# A minibinder along the edge of a KTSC domain

The starting design is an 83-residue minibinder that lays its third strand alongside the last strand of its target, a KTSC domain-containing protein from Levilactobacillus. Backbone hydrogen bonds join the two strands, the following binder loop meets target Ser64, and the binder's third helix lies across the target's sheet. All structures and binding changes here are computed predictions, not laboratory observations.

Target sequence: MPLTIINSEVVAAVSYAEGCGLLEVRLKNGQVRVYCNVTEKTLLEFLDADDVDYFYDDVLCHHSYIVIE

Starting binder: MKDFEDYFEDEEEFKEFIKRLKEELGAKYEIEDMRLSEDSKIILYFKGPDGSVKVLRVHRLPKTPEEIYTFLVDAIELLASKQ

Each step makes one or two swaps in the parent, the best design so far. Residues belong to the binder unless marked as the target's.

## The paired strand and its surroundings

Q: Does threonine in place of Val55, with aspartate in place of Arg60, improve binding? Val55 grazes the end of the target's strand, while loop residue Arg60 hydrogen-bonds to target Cys61 and Ser64.

A: No, predicted binding stays about the same. Asp60 loses target Cys61 but keeps the backbone bond to target Ser64, and Leu61 adds another, which may compensate.

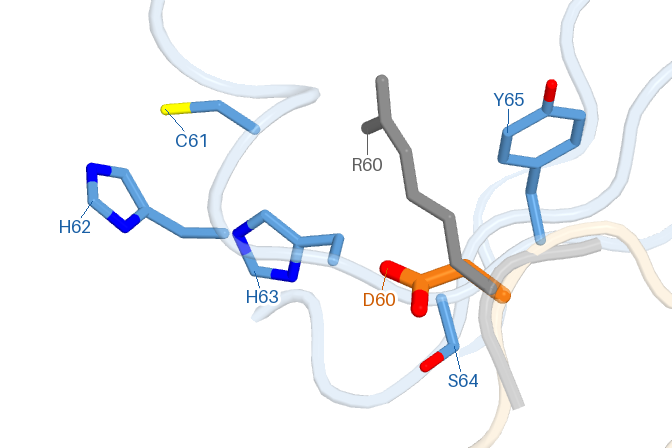
Aspartate in place of Arg60 near target Cys61 and Ser64, with the old side chain gray, the new one orange and target residues blue. Dashes in these pictures mark polar contacts in a single prediction; the text goes by what most predictions agree on, which may be fewer bonds.

Q: Good or bad for binding: glutamate in place of Arg57 and lysine in place of Pro62? Arg57, on the strand, forms a salt bridge with target Glu69; Pro62, in the loop, rests on target Ser64.

A: Bad, by the prediction. No reliable bound arrangement emerges. Repulsion from target Glu69 or a loosened loop could be responsible.

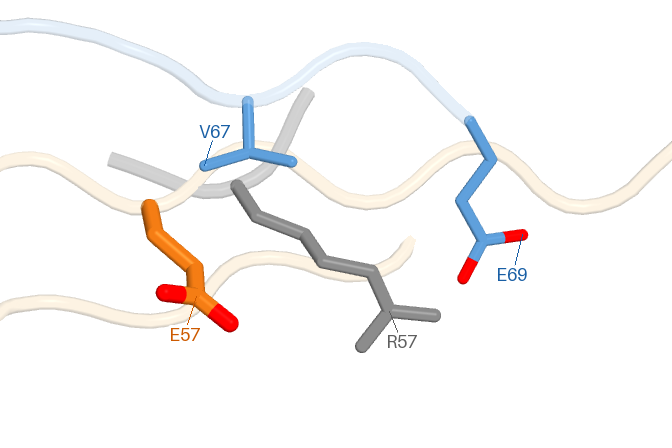
Glutamate in place of Arg57, with target Val67 and Glu69.

Q: Consider arginine in place of Lys82, which ends the third helix, pairing with target Glu24 near the like-charged target Arg26. Does it raise, lower or preserve binding?

A: It preserves predicted binding. Arginine keeps both the salt bridge and the positive neighbour, so the balance probably changes little.

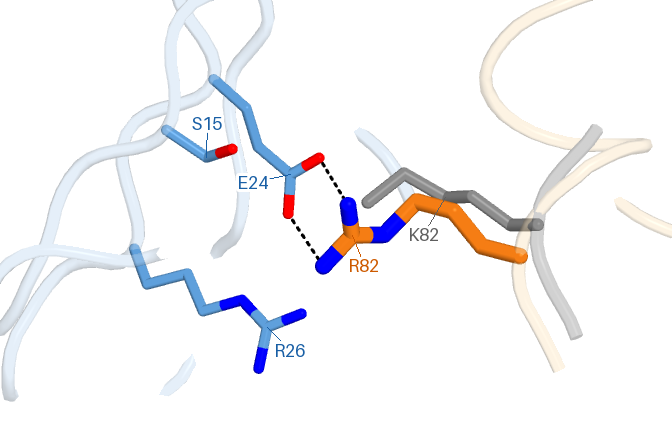
Arginine in place of Lys82, beside target Glu24 and Arg26.

Q: Would valine in place of Leu56 and isoleucine in place of His59 damage the interface? Along the strand, Leu56 touches target Ile66, and His59 touches target Tyr65 and Val67.

A: No, binding is predicted to hold. Ile59 loses the side-chain hydrogen bond to target Tyr65 but keeps the backbone one, Val56 still meets target Ile66, and Val55 gains a backbone bond to target Glu69. Intact strand pairing may be enough.

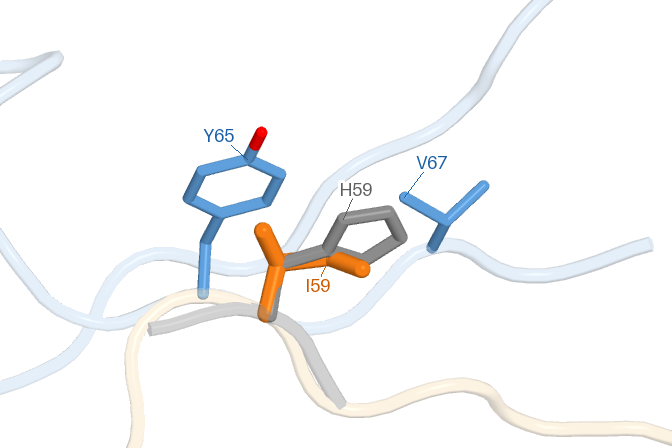
Isoleucine in place of His59, with target Tyr65 and Val67.

Q: Does isoleucine in place of Leu78, with histidine in place of Lys82, help? From the helix, Leu78 leans on target Leu22 and Val34, and Lys82 pairs with target Glu24.

A: No, modelled binding hardly moves. Ile78 retains only target Leu22, and His82 hydrogen-bonds to target Glu24, apparently an adequate substitute for the salt bridge.

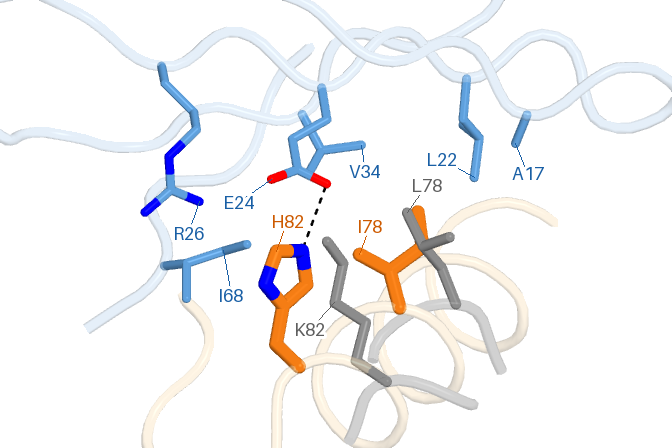
Isoleucine in place of Leu78 and histidine in place of Lys82, near target Leu22, Glu24 and Val34.

Q: Good or bad for binding: leucine in place of Val55, which skims target Val67, Ile68 and Glu69?

A: Neither, as predicted. Leu55 only brushes target Glu69, suggesting that this side chain contributes little.

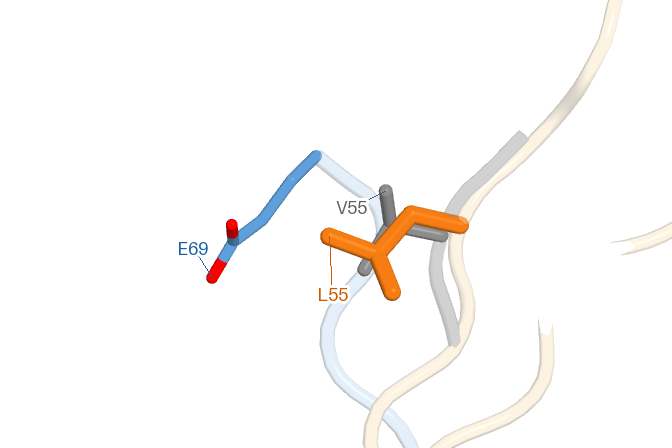
Leucine in place of Val55, beside target Glu69.

Q: Consider tyrosine in place of Val55, at the fringe of the interface, and tryptophan in place of His59, which lies against target Tyr65 and Val67. What happens to binding?

A: Predicted binding falls, and the binder finds no dependable placement. Larger rings might crowd the paired strands, but neither swap can be singled out.

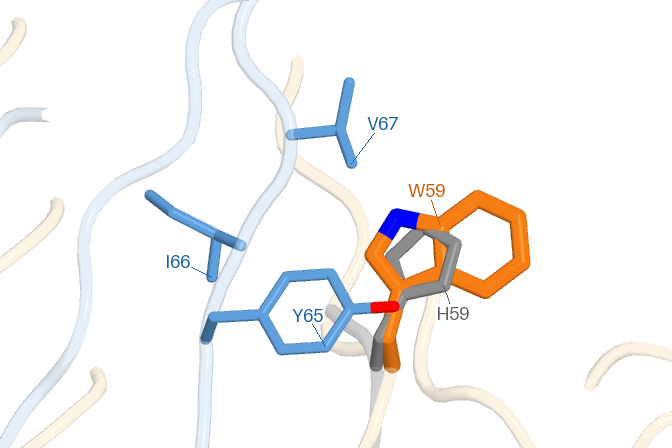
Tryptophan in place of His59, with target Tyr65, Ile66 and Val67.

Q: Would threonine in place of Arg57 damage the interface? Arg57 has a backbone bond to target Val67 as well as its salt bridge to target Glu69.

A: No, binding is predicted to benefit, and this design becomes the parent. The salt bridge goes but the backbone bond stays. Val55 now pairs with the backbone of target Glu69, Leu56 reaches target Ile68, and Arg60 bonds to the backbone of target Leu60. Threonine branches close to the backbone and favors strands, so it may steady the pairing.

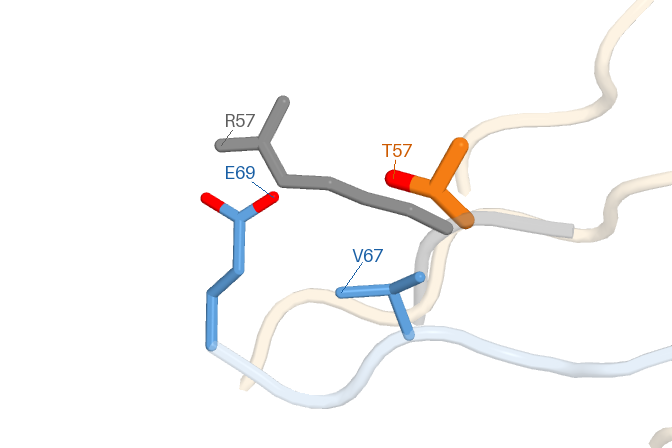
Threonine in place of Arg57, with target Val67 and Glu69.

## The loop and the interface margins

Q: Does arginine in place of Pro62, the loop residue resting on target Ser64, improve binding?

A: No, it is predicted to bind worse. Arg62 finds no lasting partner, Lys63 takes over against target Ser64, and Leu78 loses target Val34. Proline's rigidity may help shape the loop.

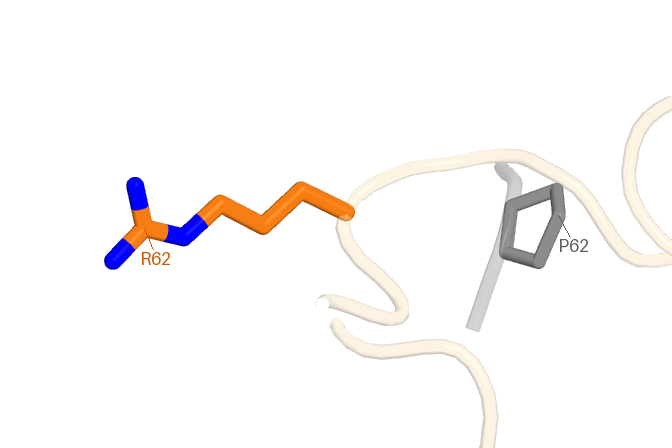
Arginine in place of Pro62, with the old binder overlaid on the new pose.

Q: Good or bad for binding: arginine in place of Lys54, a strand residue with no consistent target contact?

A: Neither, in the computed result. Arg54 merely grazes target Ile68 and Glu69, probably too lightly to matter.

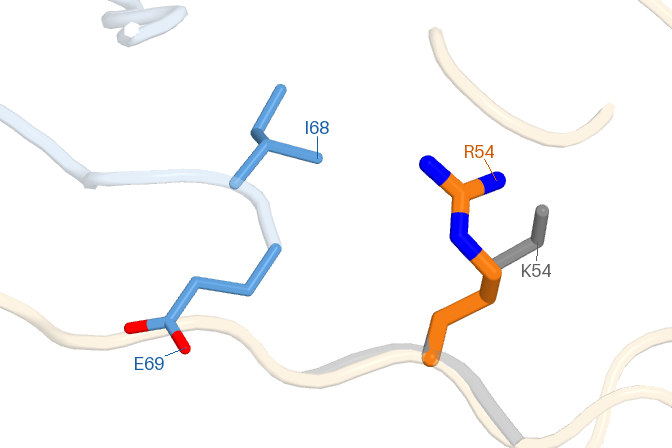
Arginine in place of Lys54, near target Ile68 and Glu69.

Q: Consider valine in place of both Glu67 and Lys82 in the third helix. Glu67 has no regular target partner, while Lys82 pairs with target Glu24. Does binding rise, fall or hold?

A: It is predicted to fall. Neither valine engages the target, and Pro62 and Leu78 each lose a contact. Losing the link to target Glu24 is a plausible cost, though two valines may also weaken the helix.

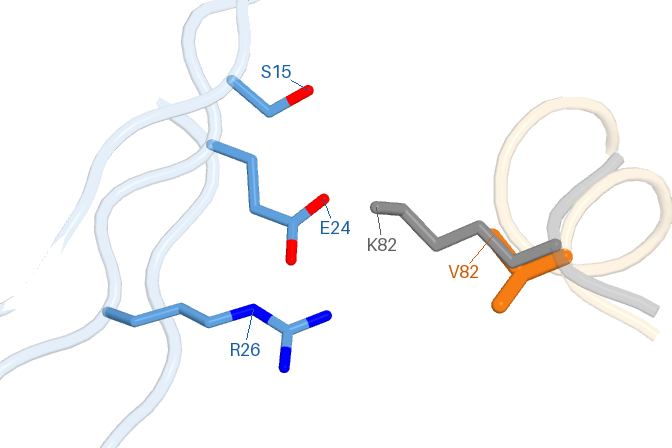
Valine in place of Lys82, with target Glu24 and Arg26.

## The helices and the target's sheet

Q: Would threonine in place of both Val55 and Ala75 damage the interface? Val55 pairs with the backbone of target Glu69, and Ala75, in the third helix, scarcely reaches target Leu22 and Ile66.

A: No, predicted binding improves greatly, and both swaps enter the parent. Thr55 keeps the backbone bond, while Thr75 settles against target Val34 and Ile66 as Leu78 gives up the former. Thr75 may fill space that alanine leaves empty. Thr55 appears earlier in a neutral pair, which also points toward position 75, but neither swap is tested alone.

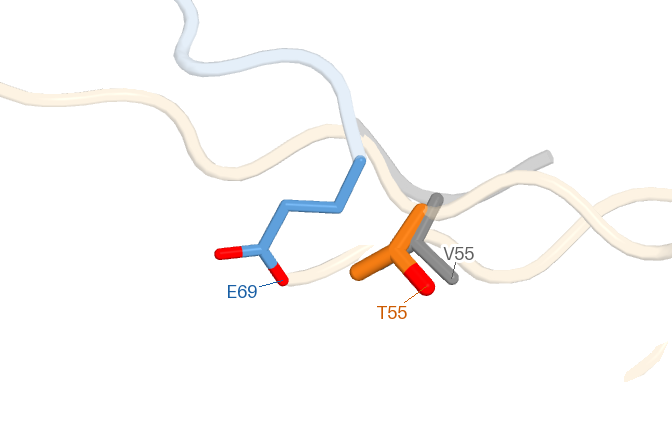
Threonine in place of Val55, beside target Glu69.

Q: Does tyrosine in place of Phe71, with arginine in place of Lys82, improve binding? Phe71 extends from the helix into a patch including target Leu22, Val34, Cys36 and Ile66; Lys82 pairs with target Glu24.

A: No, predicted binding worsens. Tyr71 retains only target Cys36, while Arg82 keeps the salt bridge. Arg82 alone is neutral in the starting design, so the likely cause is tyrosine's hydroxyl fitting poorly in this largely nonpolar patch.

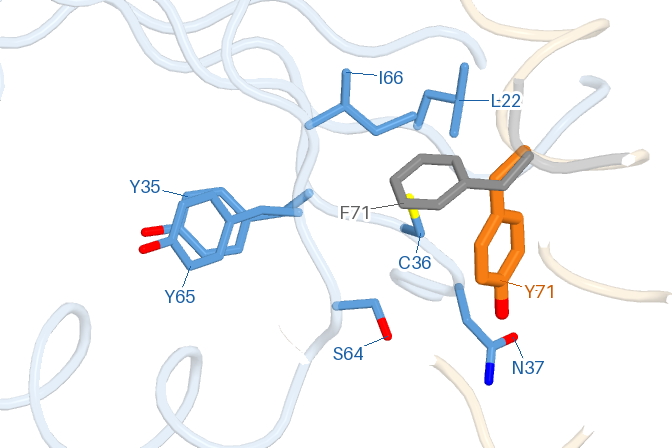
Tyrosine in place of Phe71, among target Leu22, Tyr35, Cys36 and Ile66.

Q: Good or bad for binding: glycine in place of Ala27, which sits in the second helix without a steady hold on the target?

A: Bad, according to the prediction. Gly27 has no steady contact either, and Leu78 even gains target Ala17, so contacts don't explain it. Flexible glycine may destabilize the helix.

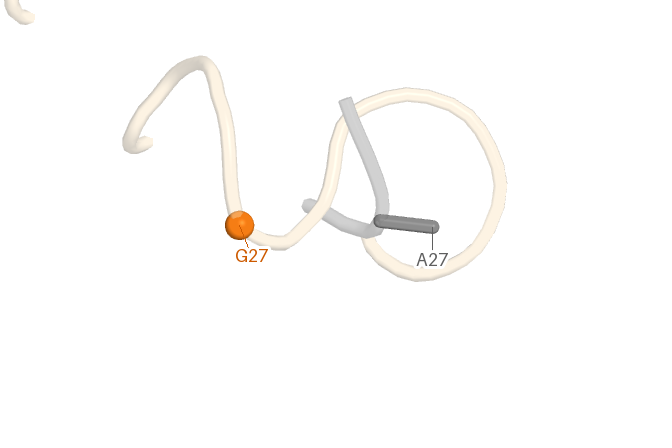
Glycine in place of Ala27, with the old binder overlaid on the new pose.

Q: Consider arginine in place of Lys54, which brushes target Glu69, and glutamine in place of Lys82, the partner of target Glu24. Is binding raised, lowered or preserved?

A: Preserved, as modelled. Arg54 stays peripheral, and Gln82 hydrogen-bonds to target Glu24, seemingly standing in for the salt bridge.

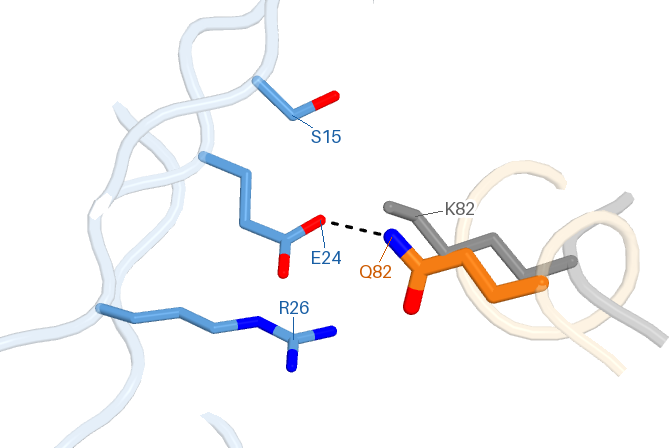
Glutamine in place of Lys82, with target Ser15, Glu24 and Arg26.

Q: Would glutamine in place of Lys82 damage the interface on its own? The lysine lies near both target Glu24 and target Arg26.

A: No, binding is expected to hold. Gln82 again hydrogen-bonds to target Glu24, and relief from repulsion by target Arg26 may offset the lost charge pairing.

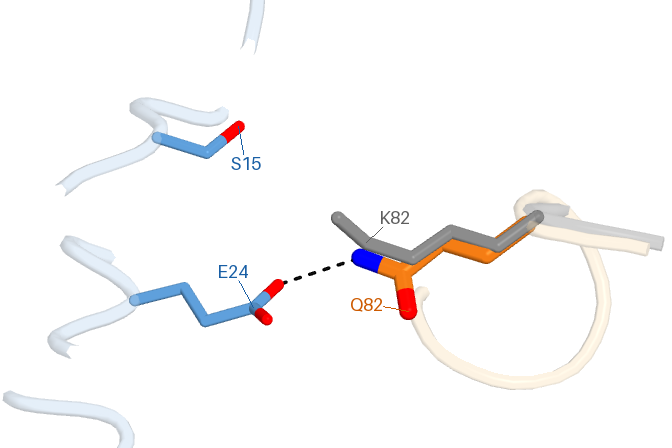
Glutamine in place of Lys82, beside target Ser15 and Glu24.

Q: Does valine in place of Arg60, with lysine in place of Leu79, help? Arg60 hydrogen-bonds to the backbone of target Leu60, Cys61 and His63; Leu79, on the helix, rests against target Ile68.

A: No, predicted binding is far worse. Val60 loses those bonds and just touches target Ser64. Lys79 still meets target Ile68 and pairs with target Glu24, but sits near target Arg26. Either the lost bonds or the added charge could hurt, although the earlier tolerance of Asp60 cautions against blaming the loss of arginine alone.

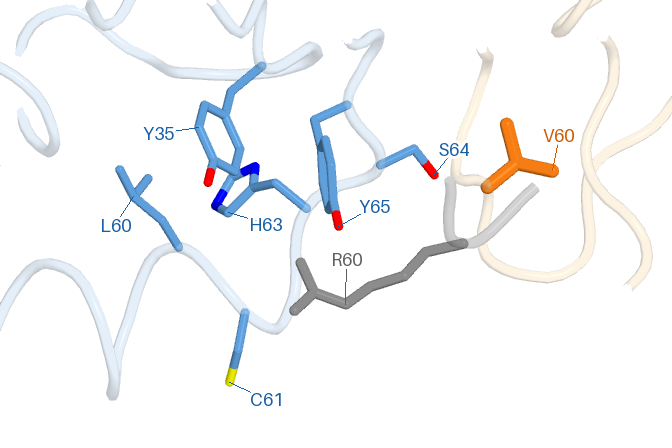
Valine in place of Arg60, near target Leu60, Cys61, His63 and Ser64.

Q: Good or bad for binding: methionine in place of Leu78 and glutamine in place of Lys82? Leu78 now only skims target Ala17 and Leu22, and Lys82 pairs with target Glu24.

A: Neither, by the prediction. Met78 spreads over target Ala17, Leu22, Glu24 and Val34, and Gln82 makes its usual hydrogen bond. The contacts don't explain why the extra packing brings no gain.

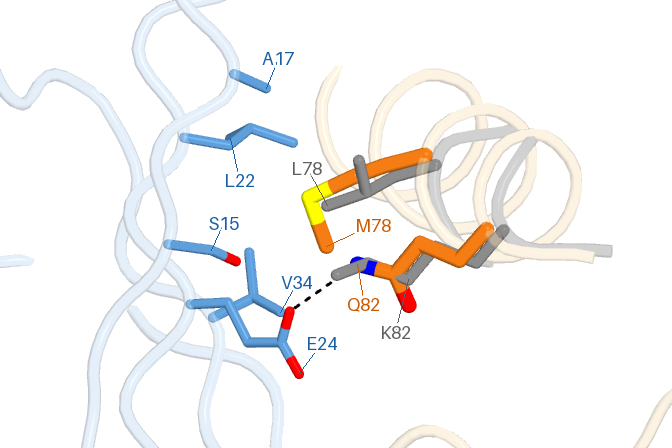
Methionine in place of Leu78 and glutamine in place of Lys82, with target Ala17, Leu22, Glu24 and Val34.

## The whole interface

The best design carries threonine in place of Val55, Arg57 and Ala75, and is predicted to bind far better than the start.

Final binder: MKDFEDYFEDEEEFKEFIKRLKEELGAKYEIEDMRLSEDSKIILYFKGPDGSVKTLTVHRLPKTPEEIYTFLVDTIELLASKQ

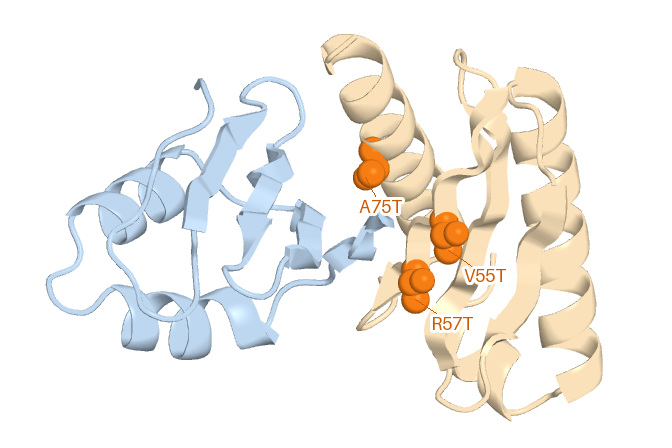
The final complex, with the target pale blue, the binder pale orange and side chains that differ from the start as orange spheres.

The predictions favor a strand whose positions 55, 57 and 59 pair backbone to backbone with target Glu69, Val67 and Tyr65. Threonine suits position 57 better than a salt-bridging arginine. Nonpolar Leu56, Val58 and Leu79 cover target Ile66 and Ile68, while Arg60 and Pro62 hold the loop against the stretch around target Ser64.

On the helix, they favor phenylalanine at 71 and, together with Thr55, a modestly sized threonine at 75. Position 78 accepts several nonpolar side chains, and position 82 accepts polar ones that can bond to target Glu24, charged or not.

They disfavor replacing Pro62 with arginine, putting glycine at 27 and, probably, adding a hydroxyl to Phe71. The pairs to avoid, with the blame unresolved, are large aromatics at 55 and 59, Glu57 with Lys62, valines at 67 and 82, and above all Val60 with Lys79.